# Mutations in a minibinder against a barstar domain protein

The target is a barstar (barnase inhibitor) domain-containing protein from Bacillota.

Target sequence: MEERQIVLDFTGCKYITEVHWRIRDTFHFPGFYGENLDALWDMGCDYIGSWKPETTTAIIIRGVYQLPKDIREYFLDKIMGVFYDIENFYKDFKIKVRFKIKD

Starting binder sequence: SRETFRELGRFMLVRFPERLRQTGDPREAARQLQFEFFRQVAGGLSDAEIERIVADMLEHAAANRGLIRLLARRA

Backbone model:
């Protein structure tokens, strides 16, 4: 069992577009990434999980509680919802992906 | 919907090894199975409309490419 650890850090972000840029850059989404929830799910189901057999990916999310209030609330409600949907997609194929906030 | 795509993935997981053997091509195997899936679940759509949906997914959806790569590796 191989485990990948990836740090997704939002420290210093002031705007939602910067949150999307950090996600894009962390997971190496292509430059045409649309910066919305549907695009996040679509790209995440290709780029976030490992396509190698029996590989676990652990995403450690930091800097969430330093985000401006409106952005933090949107992140916790909408973006984390998409991340959980991505976890469930990979789970159907026995690929383990886990998002965990460690602020 | 995201739930519909998960259902599609499960439908394909069961059927992909045999379809890949029959077609010899992961993209064609995916095309056939995705057509069959939407024909079963998408009441009110014509075969032509389903064909357009499947073609668009094969060409433009990153999640679909990820799914096909996964299925091809496991087959």
């Amino acid at each position: 069992m191989e485990e990948r650890q990836i740090v997704l850090d939002f420290t210093g972000c002031k705007y939602i577009t910067e949150v999307h840029w950090r996600i894009r850059d962390t997971f190496h989404f292509p430059g045409f990434y649309g910066e919305n929830l549907d695009a996040l799910w679509d790209m995440g189901c290709d780029y976030i999980g490992s396509w190698k057999p029996e590989t676990t990916t652990a995403i450690i999310i930091r800097g969430v509680y330093q985000l401006p209030k409106d952005i933090r609330e949107y992140f916790l409600d909408k973006i984390m919802g998409v991340f959980y949907d991505i976890e469930n997609f990979y789970k159907d194929f026995k690929i383990k992906v886990r998002f965990k906030i460690k602020d | 919907s995201r739930e519909t795509f998960r259902e599609l993935g499960r439908f394909m997981l069961v059927r992909f090894p045999e379809r890949l053997r029959q077609t010899g091509d992961p993209r064609e195997a995916a095309r056939q199975l995705q057509f069959e899936f939407f024909r079963q679940v998408a009441g009110g759509l014509s075969d032509a409309e389903i064909e357009r949906i499947v073609a668009d997914m094969l060409e433009h959806a990153a999640a679909n490419r990820g799914l096909i790569r996964l299925l091809a590796r496991r087959a």

All structures and binding outcomes here are computed predictions; none comes from an experiment.

1. Problem: The starting design is the baseline. Its Arg2 forms salt bridges with target Asp38 and Asp85 and touches Trp41. Binder Leu70 lies against target Trp51, Phe93 and Ile95, and binder Arg73 also meets Trp51. What does R2L/L70F/R73Y do? Solution: Predicted affinity falls. The mutant cannot be placed reliably on the target, so its contacts are unknown. Leucine cannot replace the salt bridges, and the added rings may crowd target Trp51, but these effects are not separated.

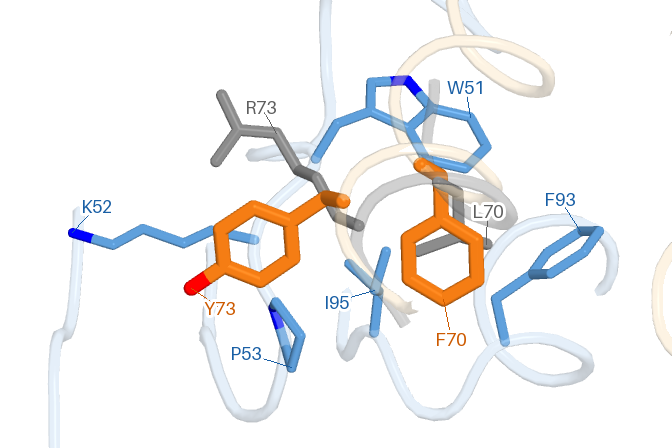
L70F/R73Y near target Trp51, Phe93 and Ile95, with old side chains gray, new ones orange and target residues blue. Each close-up shows one of several predicted models, with close polar atoms joined by dashes; the text counts only contacts that most of the models share.

2. Problem: Binder Arg10 pairs with target Asp92, while binder Arg69 pairs with target Asp46 and touches Trp51. Binder Leu70 occupies the hydrophobic patch formed by target Trp51, Phe93 and Ile95. How does R10Y/R69D/L70W fare? Solution: It is predicted to bind far worse, and no dependable complex emerges. Plausibly, losing these salt bridges is made costlier by putting a negative charge beside target Asp46. Tryptophan may also be too large for the patch.

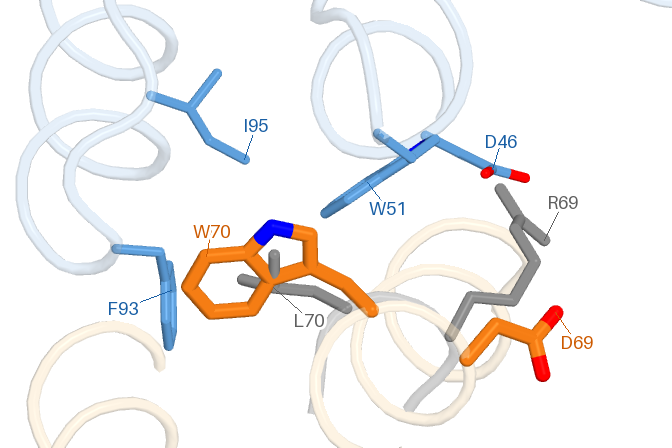
R69D/L70W, overlaid on the baseline pose, with target Asp46, Trp51, Phe93 and Ile95.

3. Problem: Binder Gly9 only grazes target Phe93. Binder Ala61, in a loop, is similarly light on target Asp42, as is binder Gly66 on target Cys45, Asp46 and Trp51. What follows from G9F/A61H/G66R? Solution: Predicted binding is weaker, with the binder's position uncertain. Each mutation swaps a tiny residue for a large one, so the lightly touching sites may have less spare room than they seem to offer.

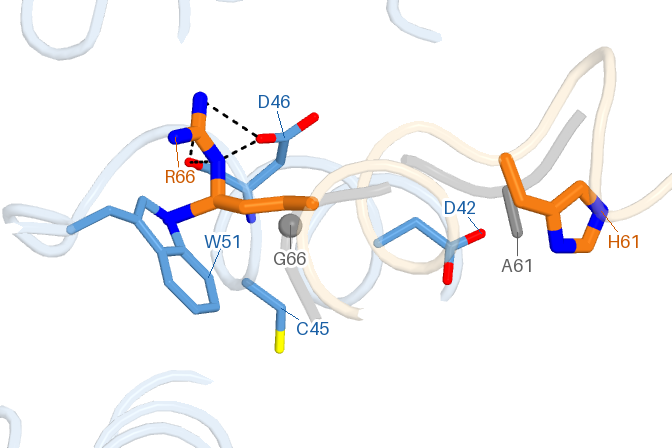
A61H/G66R beside target Asp42, Cys45, Asp46 and Trp51.

4. Problem: Near the end of binder helix 4, Arg74 donates a hydrogen bond to the backbone of target Phe93. What is the effect of R74K? Solution: The mutant is predicted to bind worse, and its contacts cannot be assigned with confidence. Positive charge alone is evidently not what this position contributes. Lysine is shorter and lacks arginine's flat guanidinium group, so it may engage target Phe93 less well.

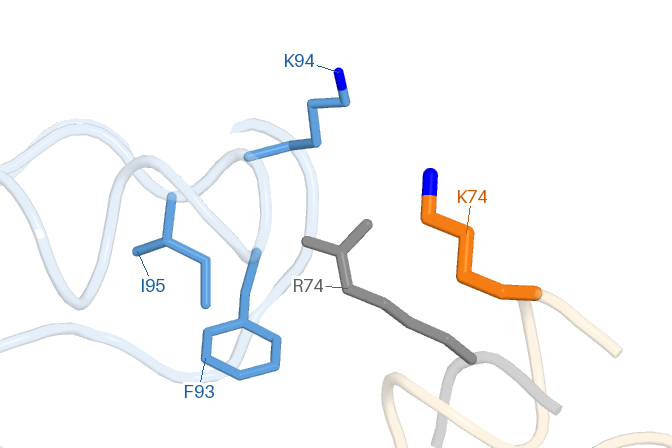
R74K with target Phe93, Lys94 and Ile95.

5. Problem: Early in helix 4, binder Ala63 hydrogen-bonds through its backbone to target Asp42 and nestles against Trp41 and Cys45. Binder Arg65 skims target Asp46, and binder Leu70 covers the hydrophobic patch. How does A63F/R65K/L70V compare with the baseline? Solution: Predicted affinity falls sharply, leaving no trustworthy arrangement to inspect. A rigid ring at position 63 could push the backbone away from target Asp42, and valine may reach less of the patch.

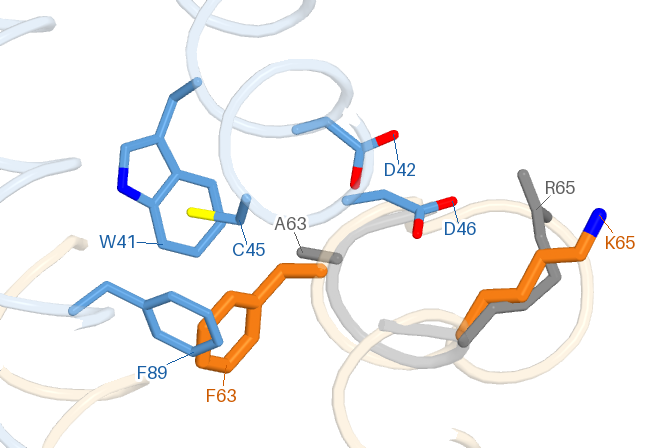
A63F/R65K, superimposed on the baseline pose, with target Trp41, Asp42, Cys45 and Asp46.

6. Problem: Binder Ala61 brushes target Asp42, while binder Ala62 makes a backbone hydrogen bond to it and touches target Met43. Binder Gly66 has faint contact with target Cys45, Asp46 and Trp51. What happens with A61S/A62S/G66A? Solution: Predicted binding is much stronger, and this mutant becomes the baseline. Binder Ser61 adds a hydrogen bond to target Asp42, and the backbone bond from position 62 survives. Binder Ser62 and Ala66 both rest against target Asp46. Elsewhere, binder Leu67 gains target Phe89, although binder Arg2 loses target Asp38 and binder Ala63 loses target Trp41. Small hydroxyl groups probably suit this acidic surface, and alanine may steady the helix better than glycine, but no single mutation can take the credit.

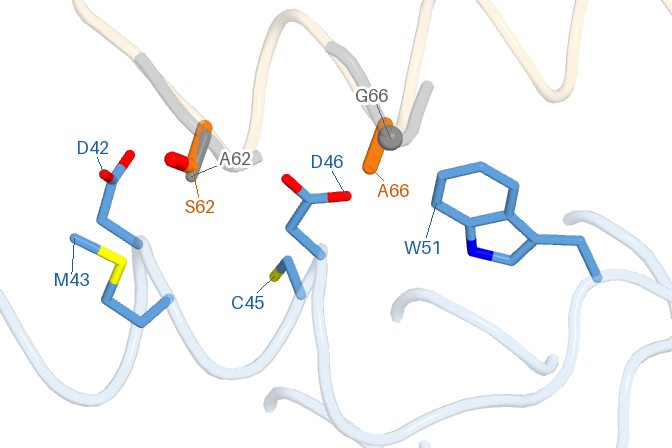
A62S/G66A among target Asp42, Met43, Cys45, Asp46 and Trp51.

7. Problem: Binder Arg10 and Arg69 form salt bridges with target Asp92 and Asp46, respectively, the latter arginine also touching target Trp51. Binder Leu71 leans on target Phe93. What does R10Y/R69Q/L71V do? Solution: There is a large fall in predicted affinity, and the binding geometry is unresolved. Tyrosine and glutamine can make hydrogen bonds but carry no charge, so lost attraction to the aspartates is a likely contributor.

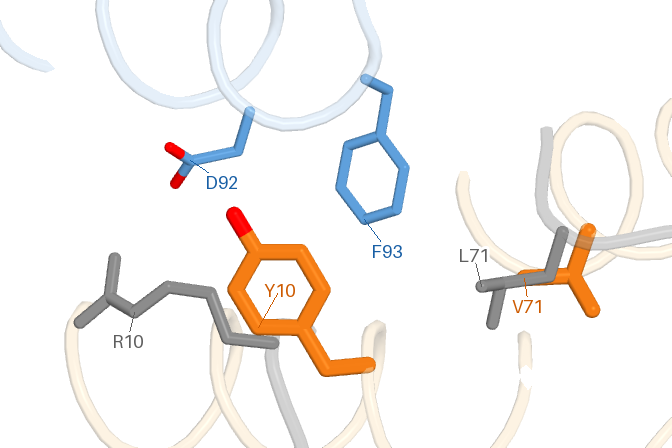
R10Y/L71V next to target Asp92 and Phe93.

8. Problem: At the start of helix 1, binder Arg2 lies along target Trp41 and Val82 and forms a salt bridge with Asp85. How does R2N fare? Solution: This mutant is predicted to bind far worse. Binder Asn2 still touches target Trp41, but it misses Val82 and offers Asp85 a hydrogen bond in place of the salt bridge. Binder Leu67 also loses target Phe89. Because the mutation stands alone, it suggests that arginine's charge, reach or both matter here.

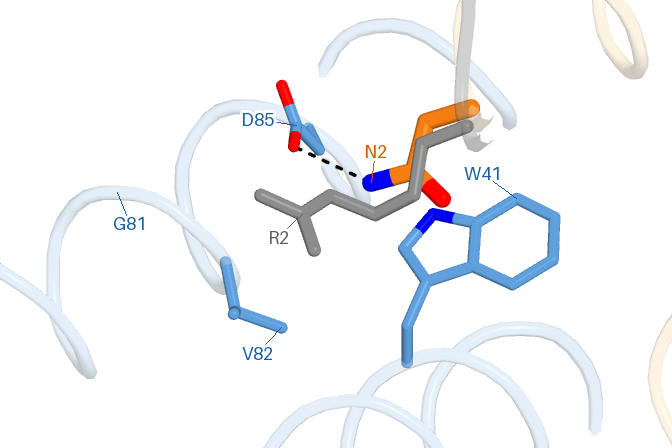
R2N with target Trp41, Gly81, Val82 and Asp85.

9. Problem: Binder Gly44 sits in a loop without consistent target contact. Binder Ala63 bonds through its backbone to target Asp42 and touches Cys45, while binder Arg74 contacts target Phe93 and hydrogen-bonds to its backbone. What comes of G44S/A63K/R74V? Solution: Predicted binding is much weaker, and there is no reliable structure to explain why. One possibility is that valine, which is short and branches close to the backbone, supports the helix poorly and fails to reach target Phe93.

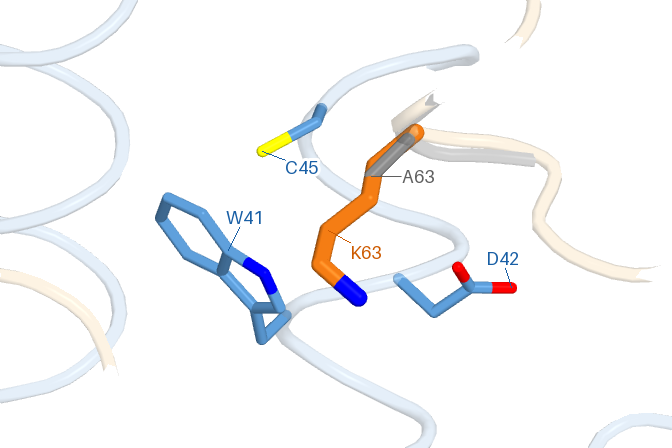
A63K, laid over the baseline pose, with target Trp41, Asp42 and Cys45.

10. Problem: Binder Arg2 engages target Trp41, Val82 and Asp85, and binder Leu70 now sits among target Trp51, Phe89 and Phe93. Binder Arg73 hydrogen-bonds to the backbone of target Trp51 and touches Pro53. What is the result of R2S/L70E/R73Q? Solution: Predicted affinity falls steeply. Binder Ser2 retains only target Trp41, binder Glu70 misses target Phe89, and binder Gln73 scarcely reaches target Trp51. Binder Arg10, Leu13 and Ala63 also lose packing against target Asp92, Phe93 and Cys45, respectively. Likely costs include the missing salt bridge to target Asp85 and a carboxylate placed against aromatic rings.

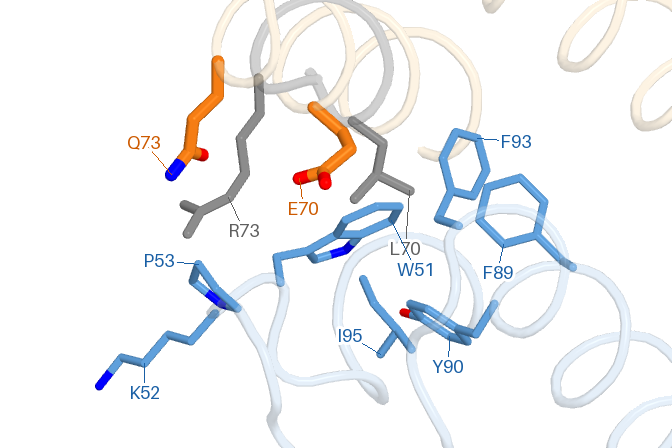
L70E/R73Q near target Trp51, Pro53, Phe89 and Phe93.

11. Problem: Binder Leu13, Leu67 and Leu70 converge on target Phe93. The latter two also meet target Phe89, and the last reaches target Trp51. How does L13W/L67A/L70M compare? Solution: It is predicted to bind much worse. All the new residues touch target Phe93, with binder Trp13 adding target Lys94 and binder Met70 adding target Ile95. However, binder positions 6, 67 and 70 lose target Phe89, binder Arg69 loses target Trp51, and binder Arg74 loses its hydrogen bond. Gains elsewhere with target Asp38, Trp41 and Trp51 do not compensate, perhaps because covering Phe89 matters more.

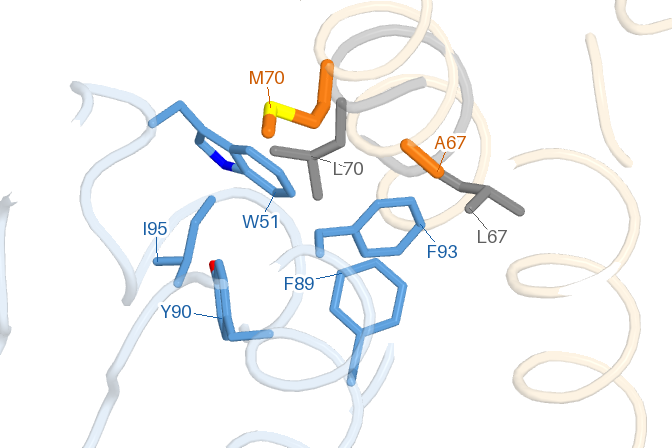
L67A/L70M against target Trp51, Phe89, Phe93 and Ile95.

12. Problem: Binder Leu13 and Leu71 both touch target Phe93. Binder Ser62 makes a backbone hydrogen bond to target Asp42 and adjoins Asp46. What does L13G/S62P/L71N do? Solution: Predicted binding weakens greatly, and the binder finds no well-defined placement. Proline has no backbone amide hydrogen to donate, which could break the bond to target Asp42. Glycine and asparagine would also remove hydrophobic cover from target Phe93.

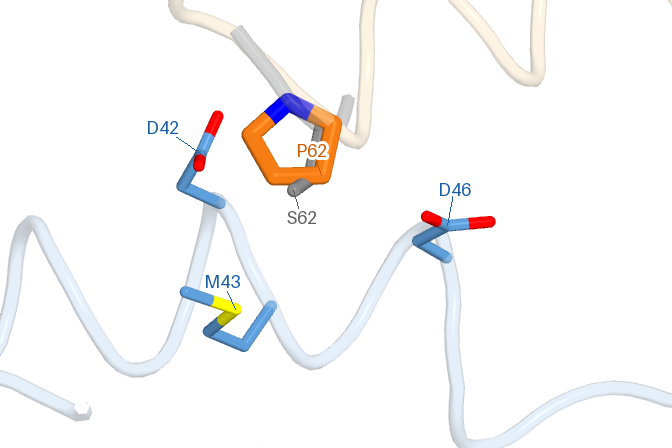
S62P, overlaid on the baseline pose, with target Asp42, Met43 and Asp46.

13. Problem: Binder Arg2 pairs with target Asp85, binder Phe5 rests on target Trp41 and Phe89, and binder Arg73 bonds to the backbone of target Trp51. What follows from R2W/F5W/R73M? Solution: The mutant is predicted to bind far worse, with contacts too uncertain to describe. Removing binder Arg2 was already costly in R2N and might be enough to explain this. The bulky tryptophans could also crowd the approach of helix 1.

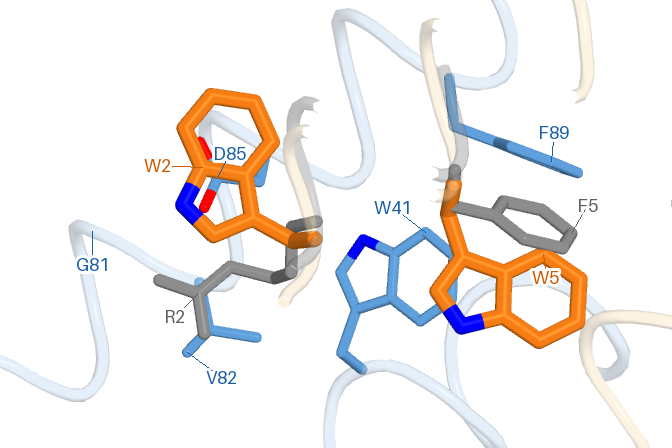
R2W/F5W beside target Trp41, Val82, Asp85 and Phe89.

14. Problem: Along helix 4, binder Ala63 meets target Asp42 and Cys45, binder Ala66 meets target Asp46, and binder Leu70 meets target Trp51, Phe89 and Phe93. How does A63G/A66M/L70F fare? Solution: Predicted affinity falls a long way, and no convincing complex is modelled. Glycine may loosen the helix, while methionine and phenylalanine may hold it away from the target. L70F has again appeared only alongside other mutations, so its own effect is unknown.

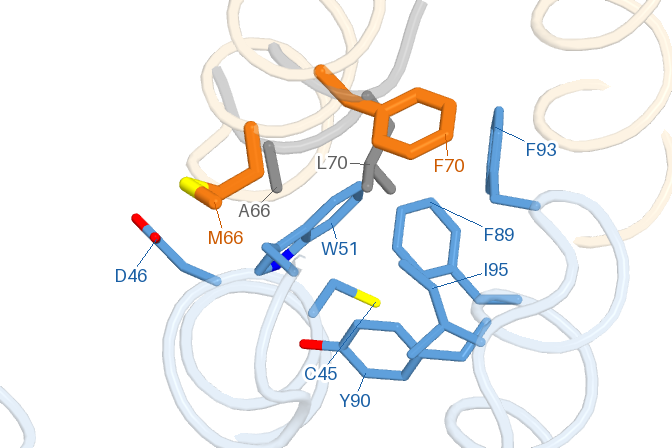
A66M/L70F with target Asp46, Trp51, Phe89 and Phe93.

15. Problem: Binder Arg6 forms a salt bridge with target Asp92 and lies across Asn88 and Phe89. Binder Ser62 contacts target Asp42 and Asp46, and binder Leu67 contacts target Phe89 and Phe93. What happens with R6M/S62G/L67F? Solution: Predicted binding is far weaker, and the binder's orientation is in doubt. Methionine cannot keep the salt bridge, glycine may fray the start of helix 4, and phenylalanine may fit poorly in leucine's space. Any of these could contribute.

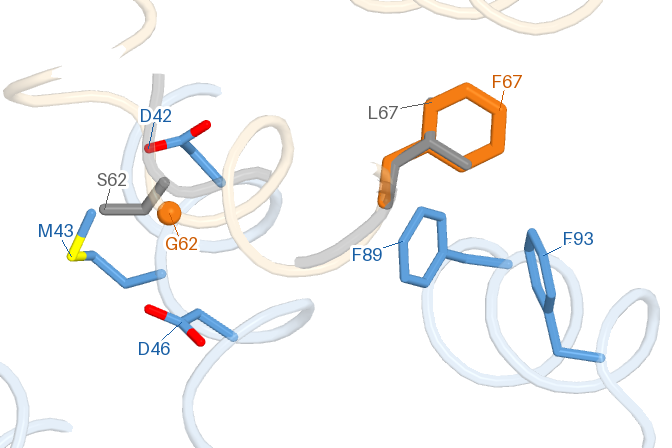
S62G/L67F near target Asp42, Asp46, Phe89 and Phe93.

16. Problem: Binder Leu70 sits against the rings of target Trp51, Phe89 and Phe93. What is the effect of L70I? Solution: Predicted affinity rises, and the mutation joins the baseline. Binder Ile70 keeps those partners and also reaches target Tyr90 and Ile95. Isoleucine matches leucine in size and is similarly hydrophobic, so the gain probably comes from shape: branching nearer the backbone seems to fit this patch more closely.

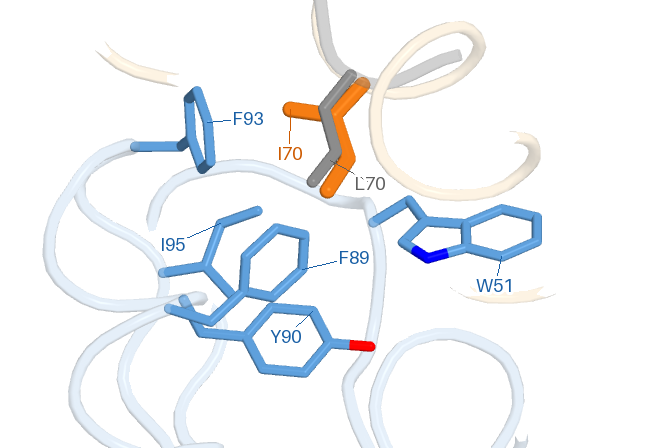
L70I among target Trp51, Phe89, Tyr90, Phe93 and Ile95.

17. Problem: Binder Gly44 has no lasting contact with the target. Binder Ala63 bonds through its backbone to target Asp42 and touches Cys45, and binder Arg74 bonds to the backbone of target Phe93. What comes of G44S/A63K/R74L? Solution: The mutant is predicted to bind better and becomes the baseline. Binder Lys63 keeps the backbone bonds, adds a salt bridge to target Asp42 and lies against target Trp41. Binder Leu74 makes hydrophobic contact with target Phe93, while binder Ser44 remains uninvolved. Binder Ser62 gains a hydrogen bond to target Asp46 and loses a contact with Met43. The new salt bridge and leucine's packing plausibly both help. Mutant 9 shared G44S/A63K, so the contrasting outcomes point to leucine versus valine at position 74, the presence of binder Ile70, or both.

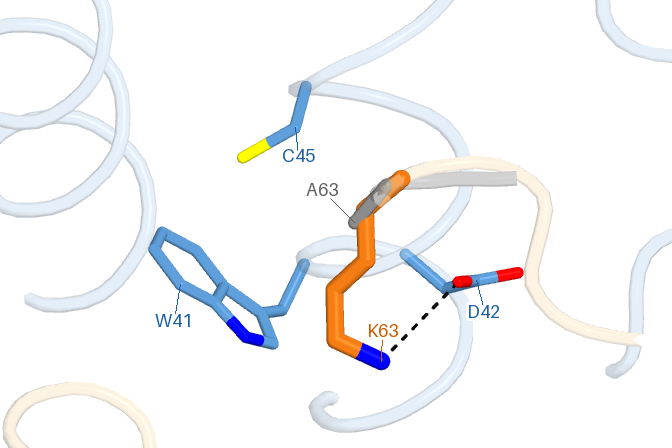
A63K beside target Trp41, Asp42 and Cys45.

18. Problem: In helix 1, binder Arg10 lies against target Asp92 and forms a salt bridge with it. How does R10M compare with the baseline? Solution: Predicted binding is much weaker, and the mutant has no dependable position on the target. Methionine is long and flexible but neutral, which suggests that the charge matters even though binder Arg6 pairs with the same aspartate.

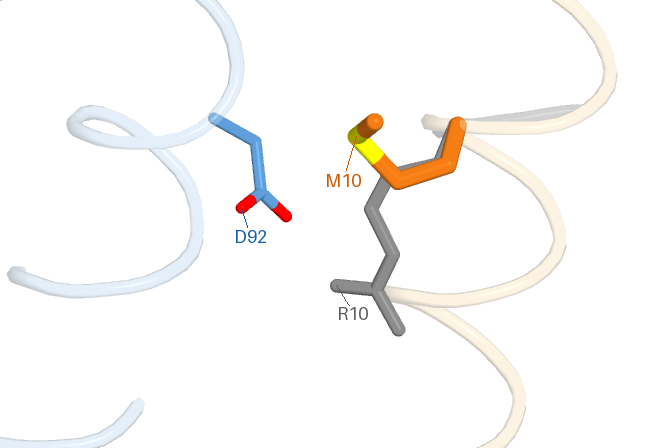
R10M, superimposed on the baseline pose, with target Asp92.

The best design overall is mutant 17. It carries G44S/A61S/A62S/A63K/G66A/L70I/R74L and is predicted to bind far better than the starting design.

Final binder sequence: SRETFRELGRFMLVRFPERLRQTGDPREAARQLQFEFFRQVAGSLSDAEIERIVADMLEHSSKNRALIRILARLA

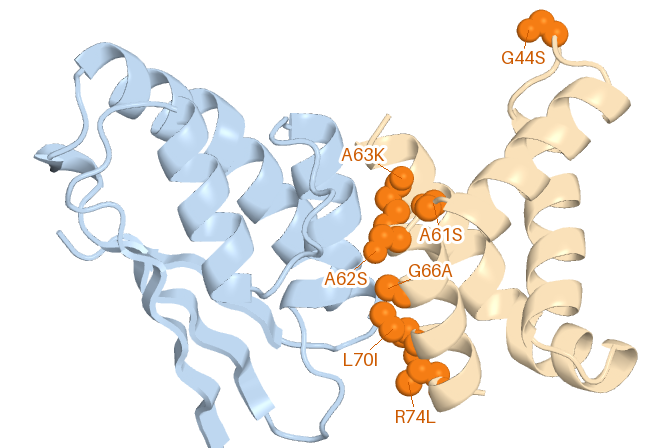
The whole final complex, with the target pale blue, the binder pale orange and side chains that differ from the start as orange spheres.

The predictions favor a binder whose helices 1 and 4 match the target's aspartates with positive charge and cover its aromatic residues with closely fitting hydrophobic groups. On helix 1, that means arginine at position 2 for target Asp85 and at positions 6 and 10 for target Asp92, with single mutations supporting positions 2 and 10. Binder Phe5 covers target Trp41 and Phe89, and binder Leu13 covers target Phe93.

Around the start of helix 4, the favored binder combination is Ser61, Ser62, Lys63 and a small Ala66, facing target Asp42 and Asp46. Binder Arg65 and Arg69 add salt bridges to the latter. Farther along, isoleucine at position 70 and leucines at 67, 71 and 74 gather around target Phe93, while binder Arg73 rests on target Trp51.

The predictions disfavor neutral replacements for binder Arg2 and Arg10, and lysine at position 74. Combined mutants suggest, less firmly, avoiding acidic residues at binder positions 69 and 70, aromatic rings at 63, 67 and 70, large side chains at 66, proline or glycine at the start of helix 4, and changes that uncover target Phe89 or Phe93.